# Designing an antibody against a Thermoproteaceae thioredoxin domain protein

The target was a thioredoxin domain protein from Thermoproteaceae: MKYPVGYVLNSVEELGEAVKSCRAAFVMFFGRTCPYCRAFDPIFRHVGAKYADLANFVKAEVERFAFTASALGVMGTPTTFAFVDGEPAEALPGFAIAPVFEQFVQRNLRSARCG

The starting antibody Fv, numbered sequentially along each chain: VH: QVQLVQSGAEVKKPGSSVKVSCKASGYSIKKYATHWVRQAPGQGLEWIGYINLLIGSTEYNQKFKDKATITADESTNTAYMELSSLRSEDTAVYYCARYSLKLSYWGQGTLVTVSS VL: DIQMTQSPSTLSASVGDRVTITCSASSSIEDVHWYQQKPGKAPKLLIYTTSNLQSGVPARFSGSGSGTEFTLTISSLQPDDFATYYCHQGNIRSWTFGQGTKVEVK

All structures here were modeled, and every statement about binding is a prediction drawn from those models, not a measurement.

## The heavy-chain loops and light CDR3

The first mutant was heavy Ile55→Leu + light His88→Val + light Trp95→Thr. Ile55 lay against target Gly73, Phe81 and Ala91. Both light residues touched target Phe67, and Trp95 also met Ala71 and hydrogen-bonded to Ser70. The mutant was a poorer predicted binder. Leu55 kept its neighbors and added target Pro93, but Val88 lost contact and Thr95 only grazed Ser70. Stripping two rings from around Phe67 was a plausible cause.

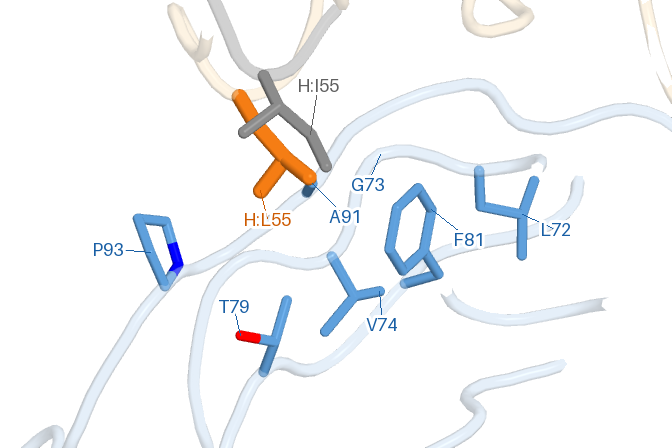
Heavy Ile55→Leu near target Gly73, Phe81, Ala91 and Pro93, with the old side chain gray, the new one orange and target residues blue. These views use one predicted model apiece and draw its polar contacts as dashes; only those that persist from model to model count as bonds in the text.

Heavy Tyr32→Phe + heavy Tyr99→Thr changed one tyrosine resting against target Glu87 and Pro88 and another against Phe67 and Ala71. The pair was predicted to be very harmful. No reliable complex emerged, so the effect of losing the hydroxyl at 32 could not be separated from that of losing the ring at 99.

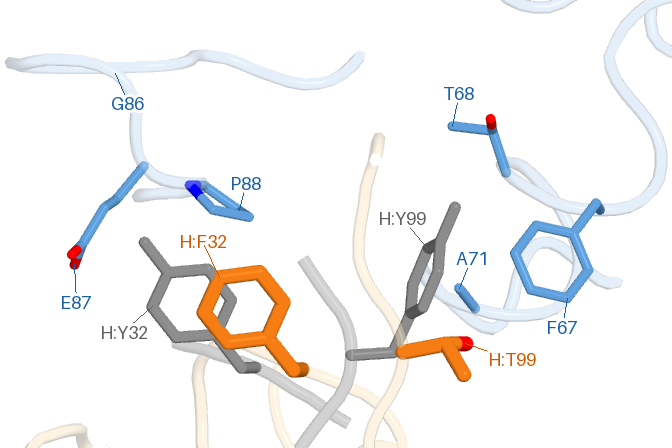
Heavy Tyr32→Phe + Tyr99→Thr with target Phe67, Ala71, Glu87 and Pro88.

Heavy Leu54→Arg + heavy Ile55→Phe altered neighbors that together covered target Gly73, Phe81 and the Pro88 to Ala91 stretch. This mutant was expected to be a much weaker binder. Its placement was uncertain, but a charge and a bulky ring may have fitted poorly on this largely nonpolar strand surface.

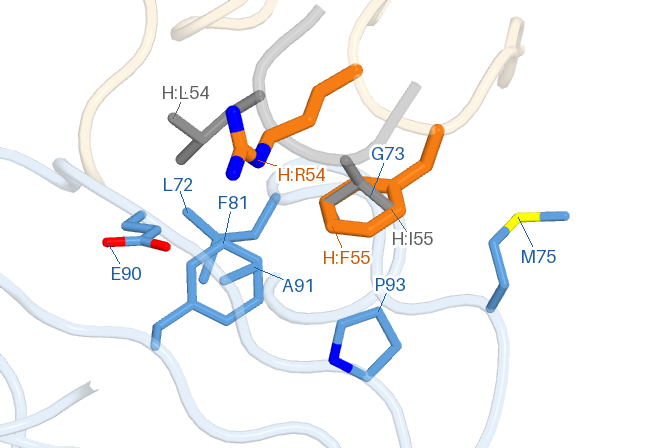
Heavy Leu54→Arg + Ile55→Phe near target Phe81, Glu90 and Ala91.

Heavy Tyr32→Phe + heavy Asn52→Thr paired the tyrosine beside target Glu87 and Pro88 with an asparagine hydrogen-bonded to the target Leu72 backbone. The mutations were expected to reduce affinity. Phe32 held Pro88 but not Glu87, and Thr52 merely brushed Leu72 and Gly73. Each had apparently given up a polar partner without gaining anything.

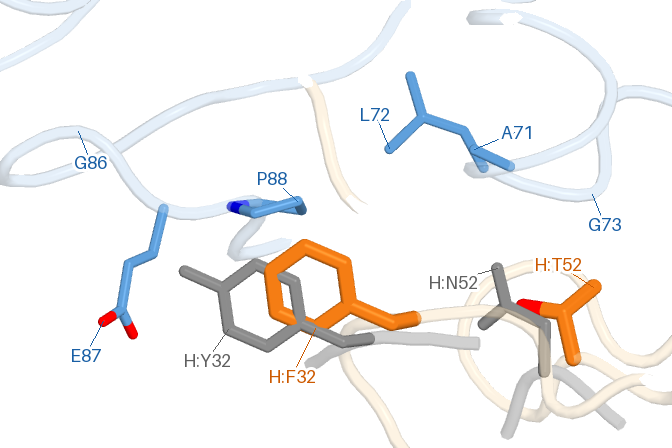
Heavy Tyr32→Phe + Asn52→Thr beside target Leu72, Gly73, Glu87 and Pro88.

Light Ile92→Gly removed a side chain that leaned on target Val62. On its own, it was predicted to destabilize the complex severely. The model gave no dependable arrangement to inspect, though glycine would both erase a hydrophobic contact and make the loop more flexible.

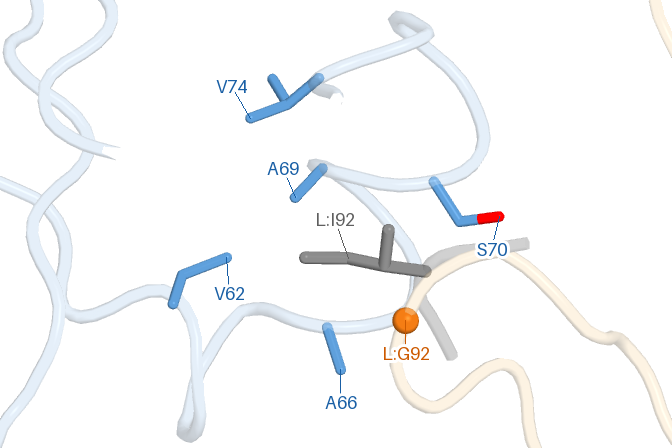
Light Ile92→Gly near target Val62, Ala66 and Val74.

In heavy Lys31→Arg + heavy Tyr32→Leu + heavy Tyr99→Lys, the old lysine formed a salt bridge with target Glu87. Tyr32 touched target Glu87 and Pro88, and Tyr99 touched Phe67 and Ala71. The result was a far poorer predicted binder, with no trustworthy structure. Arginine preserved the charge at 31, so the tyrosine replacements were the likelier suspects.

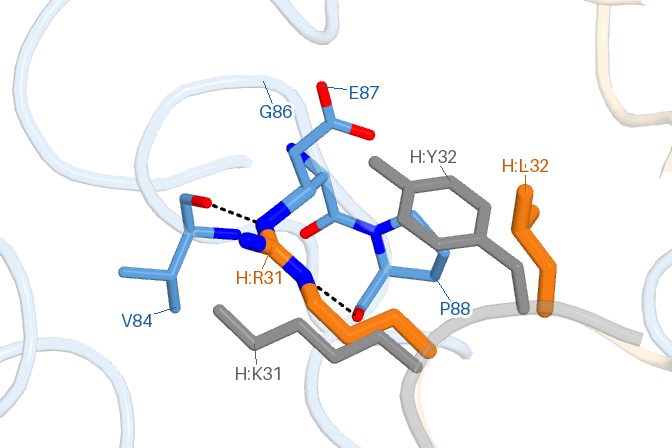
Heavy Lys31→Arg + Tyr32→Leu beside target Glu87 and Pro88.

Heavy Tyr99→Lys + light Ile92→Met replaced the ring against target Phe67 and Ala71 and the branched side chain against Val62. Together they were expected to reduce affinity sharply. The binding geometry was unresolved. Burying a charge against the target's nonpolar helix face could have been costly, although Met92 may also have contributed.

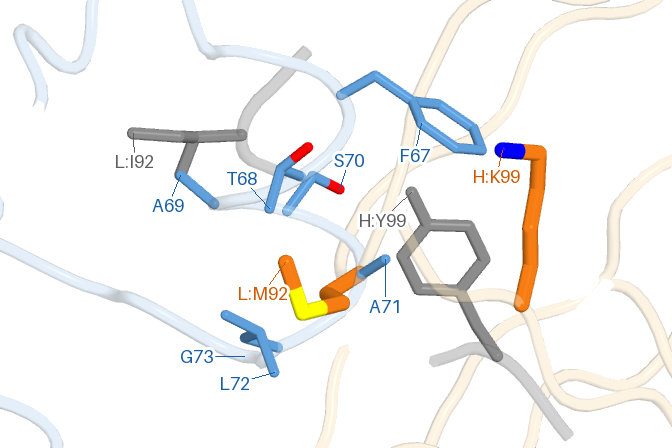
Heavy Tyr99→Lys + light Ile92→Met, laid onto the parent's pose near target Phe67, Ser70 and Ala71.

## Around the target's Ala66 to Leu72 helix

Light Asp31→Lys reversed the charge of a residue with no lasting target contact. The mutation was predicted to be very harmful, and the antibody could not be placed reliably. Contacts did not explain this, though repulsion from nearby target Arg64 was one possibility.

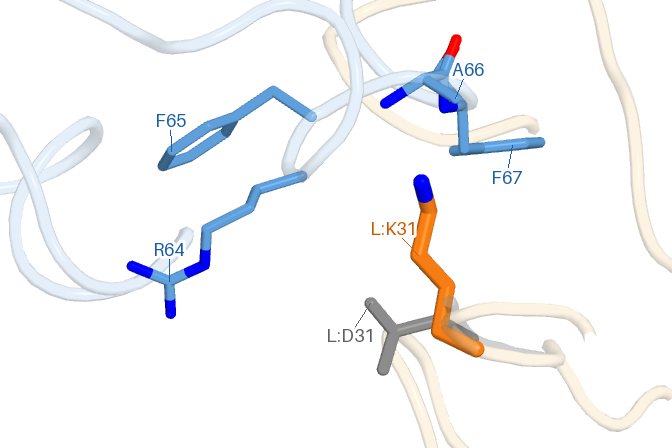
Light Asp31→Lys, laid onto the parent's pose near target Arg64 and Phe67.

Heavy His35→Tyr + heavy Asn52→Leu changed a histidine that just reached target Ala71 and the asparagine bonded to the Leu72 backbone. This mutant was expected to be a far weaker binder and yielded no convincing complex. Leucine could not make that hydrogen bond, and the larger tyrosine may have crowded the end of the helix.

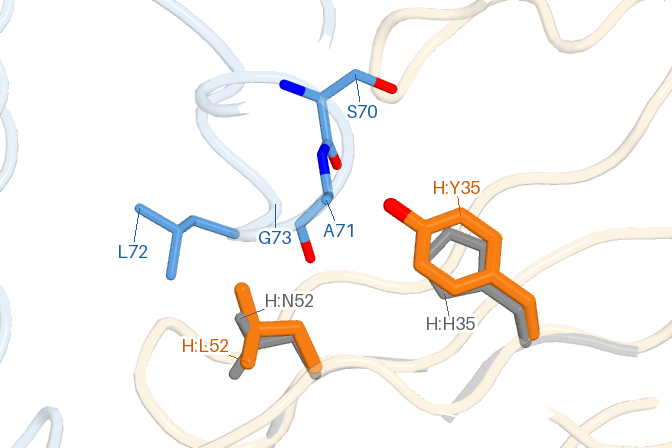
Heavy His35→Tyr + Asn52→Leu, laid onto the parent's pose beside target Ser70 to Gly73.

Next came heavy Ser57→Gly + light Gly90→Gln. Ser57 hydrogen-bonded to the target Gly73 backbone and touched Met75, while Gly90 shared a backbone hydrogen bond with target Phe67. The pair was predicted to destabilize the complex greatly. With no credible structure, either the missing serine hydroxyl or a polar amide beside Phe67 could have been responsible.

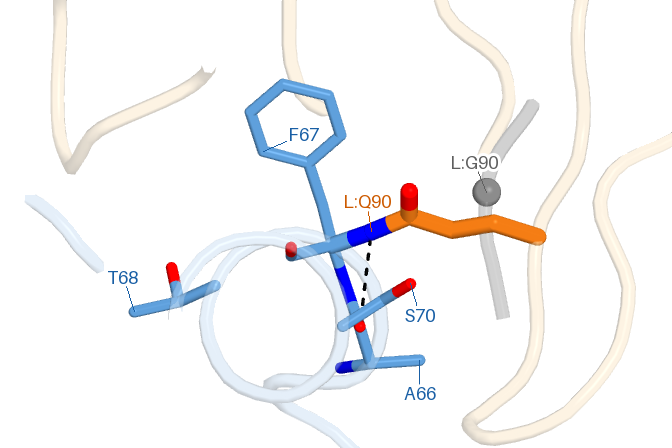
Light Gly90→Gln near target Ala66, Phe67 and Ser70.

Heavy Tyr99→Asn + light His33→Leu replaced two rings touching target Phe67, with Tyr99 also meeting Ala71. The combination was predicted to be harmless but no improvement, so the starting design remained the parent sequence. Both new residues kept those contacts. Heavy Ala33 gained a backbone hydrogen bond to target Ala71 and light Glu30 a salt bridge to Arg32, while light-chain contacts with target Val12 and Glu13 disappeared. Position 99 evidently did not need a ring, at least alongside Leu33.

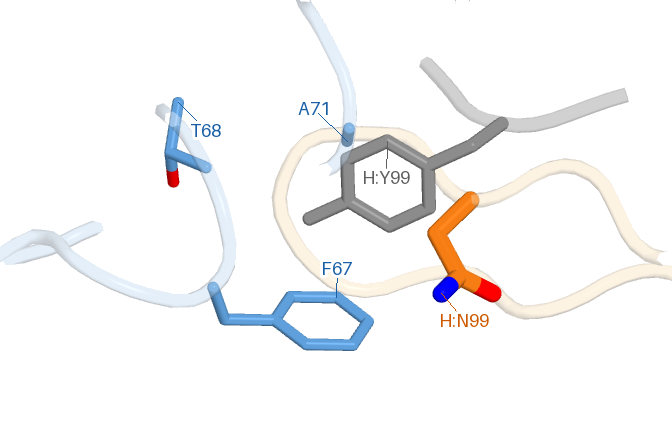
Heavy Tyr99→Asn beside target Phe67, Thr68 and Ala71.

Heavy Leu103→Ser + light Gly90→Leu combined a leucine that made no consistent target contact with the glycine whose backbone bonded to target Phe67. This mutant was a better predicted binder and became the parent sequence. Leu90 traded the hydrogen bond for nonpolar contact with target Ala66 and Phe67, which Ser103 also grazed. Heavy Ala33 and His35 gained hydrogen bonds to the backbones of target Ala71 and Ser70, though a few contacts elsewhere were lost. Leucine probably suited this hydrophobic face, but neither mutation was tested alone.

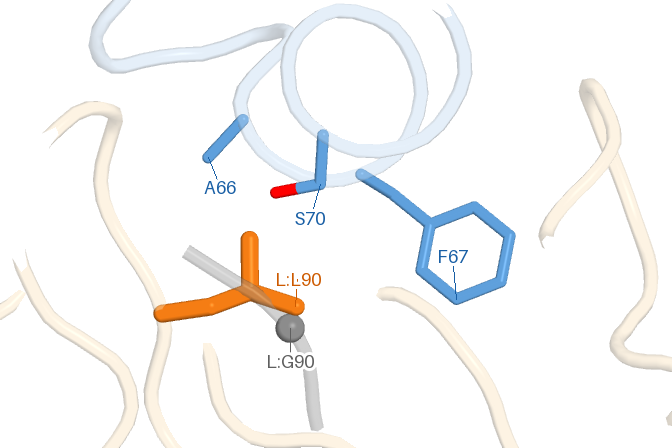
Light Gly90→Leu beside target Ala66, Phe67 and Ser70.

## Heavy CDR3 and the rim of the interface

Heavy Ser104→Ala removed a hydroxyl from a residue with no persistent target contact. It was expected to enhance affinity and was carried into the parent sequence. Ala104 made no contact either, and heavy Lys102 lost a salt bridge to target Glu13. The contacts therefore left the gain unexplained, although an effect on loop shape was conceivable.

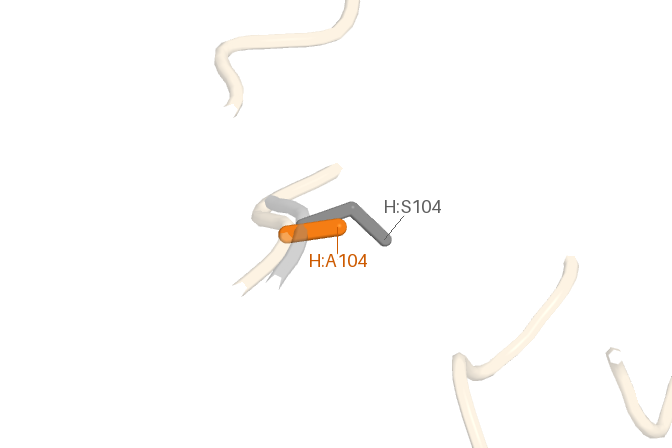
Heavy Ser104→Ala, with no target residue close enough to be drawn.

Heavy Tyr50→Met + heavy Lys102→Leu + heavy Ser103→Pro followed. Tyr50 lay against target Gly73 and hydrogen-bonded to its backbone, Lys102 touched target Val12, and Ser103 skimmed Phe67. The mutant was a much poorer predicted binder. Met50 reached Gly73 and Met75 without the hydrogen bond, and neither Leu102 nor Pro103 held on to the target. The lost bond or a loop distorted by proline could each have mattered.

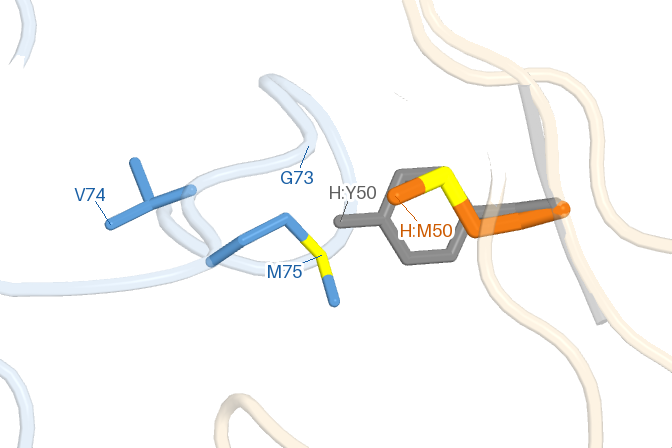
Heavy Tyr50→Met near target Gly73, Val74 and Met75.

Heavy Lys31→Tyr replaced a lysine that, in this parent, only brushed target Leu72, Glu87 and Pro88. The mutant was expected to be a weaker binder. Tyr31 settled against target Pro88 and Ala89, while heavy Leu54 lost Pro88 and picked up Ala91. The ring may have displaced a useful neighbor, and it also removed a positive charge near Glu87.

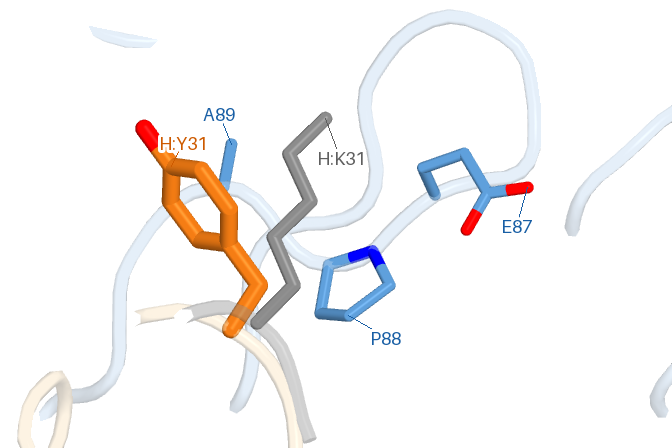
Heavy Lys31→Tyr beside target Glu87, Pro88 and Ala89.

## Heavy CDR2 and the target's Gly73 loop

Heavy Ser57→Asn altered the serine that bonded to the target Gly73 backbone and touched Met75. Predicted affinity was essentially unchanged, and the parent sequence kept its serine. Asn57 made only glancing contact with both residues, suggesting that this hydrogen bond was dispensable here.

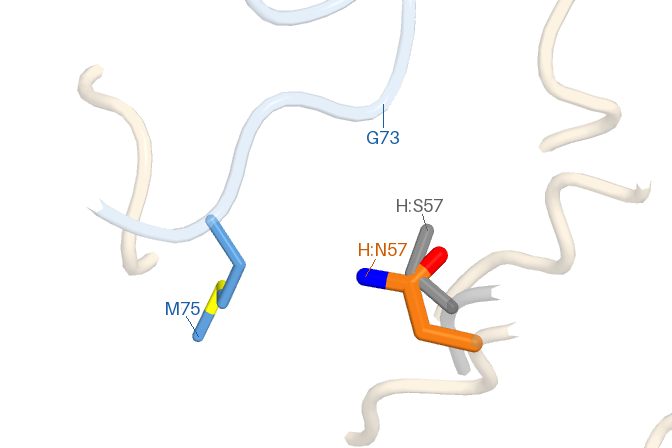
Heavy Ser57→Asn near target Gly73 and Met75.

Heavy Asn52→Arg + light Glu30→Ile + light Asp31→Phe involved both chains. Asn52 bonded to the target Leu72 backbone, Glu30 formed a salt bridge with target Arg32 and touched Glu63, and Asp31 just reached Arg64. The set was predicted to destabilize the complex. Arg52 rested against Gly73 without the hydrogen bond, Ile30 met Glu63 and Arg64, and Phe31 met Arg64. That packing probably failed to repay the loss of two acidic groups near target arginines.

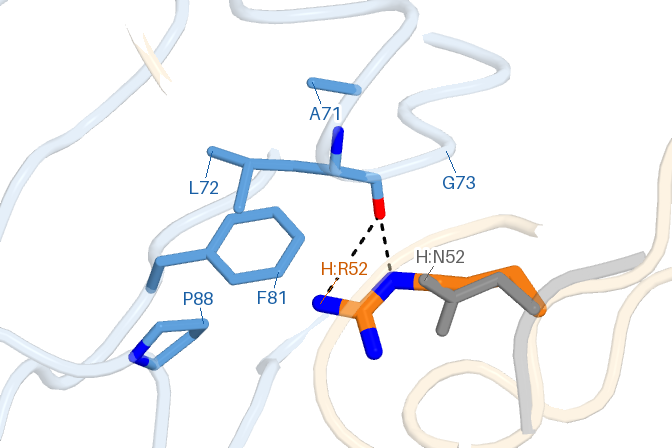
Heavy Asn52→Arg near target Leu72, Gly73 and Phe81.

In heavy Asn52→Met + heavy Ile55→Thr + light Asn91→Asp, the old Asn52 again supplied the bond to target Leu72. Ile55 touched target Ala91 and Pro93, and Asn91 grazed Ala66 and Ser70. The mutant was expected to be a stronger binder and became the parent sequence. Met52 nestled against target Leu72, Gly73 and Phe81. Thr55 hydrogen-bonded to the Gly73 backbone and touched Phe81, which heavy Leu54 gave up, while Asp91 remained marginal. Positions 52 and 55 seemed to have swapped polar and nonpolar roles, which might explain why earlier replacements at 52, made with Ile55 in place, fared worse. No single mutation could be credited.

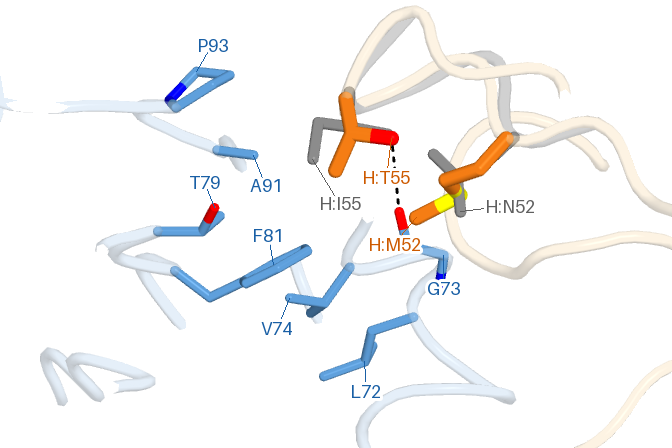
Heavy Asn52→Met + Ile55→Thr beside target Leu72, Gly73 and Phe81.

## The whole interface

That mutant was the best design overall and a far better predicted binder than the start, with a confidently modeled interface. It carried heavy Asn52→Met, Ile55→Thr, Leu103→Ser and Ser104→Ala, along with light Gly90→Leu and Asn91→Asp.

Its sequence: VH: QVQLVQSGAEVKKPGSSVKVSCKASGYSIKKYATHWVRQAPGQGLEWIGYIMLLTGSTEYNQKFKDKATITADESTNTAYMELSSLRSEDTAVYYCARYSLKSAYWGQGTLVTVSS VL: DIQMTQSPSTLSASVGDRVTITCSASSSIEDVHWYQQKPGKAPKLLIYTTSNLQSGVPARFSGSGSGTEFTLTISSLQPDDFATYYCHQLDIRSWTFGQGTKVEVK

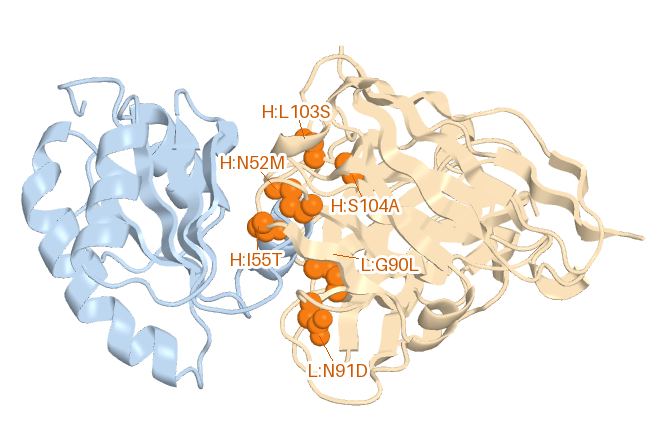
The final complex, with the target pale blue, the binder pale orange and side chains that differ from the start shown as orange spheres.

## What the target wants from a binder

The predictions favored uncharged, mostly hydrophobic cover for the target helix around Phe67. Light Leu90, His33, Leu45 and Tyr48 and heavy Tyr99 surrounded that ring, with light Trp95 against target Ser70. Nearby, light Ile92 covered target Val62, Val74 and Met75, and the models favored keeping a substantial nonpolar side chain there.

They also favored hydrogen-bond partners for the exposed target backbone from Ser70 to Gly73, supplied by heavy His35, the Ala33 backbone, and small hydroxyl side chains at 55 and 57. Beside these, heavy Met52 and Leu54 provided nonpolar contact with target Leu72, Phe81, Pro88 and Ala89. At the rim, the preferred residues were acidic at light 30 and 31, near target Arg32 and Arg64, and lysine and tyrosine at heavy 31 and 32, near target Glu87. Away from the target, alanine was favored over serine at heavy 104.

The clearest substitutions to avoid, each predicted to be harmful alone, were glycine at light 92, lysine at light 31 and tyrosine at heavy 31. Positive charges at heavy 52, 54 or 99, proline at heavy 103 and the loss of light Trp95 were also disfavored, though only in combination with other mutations.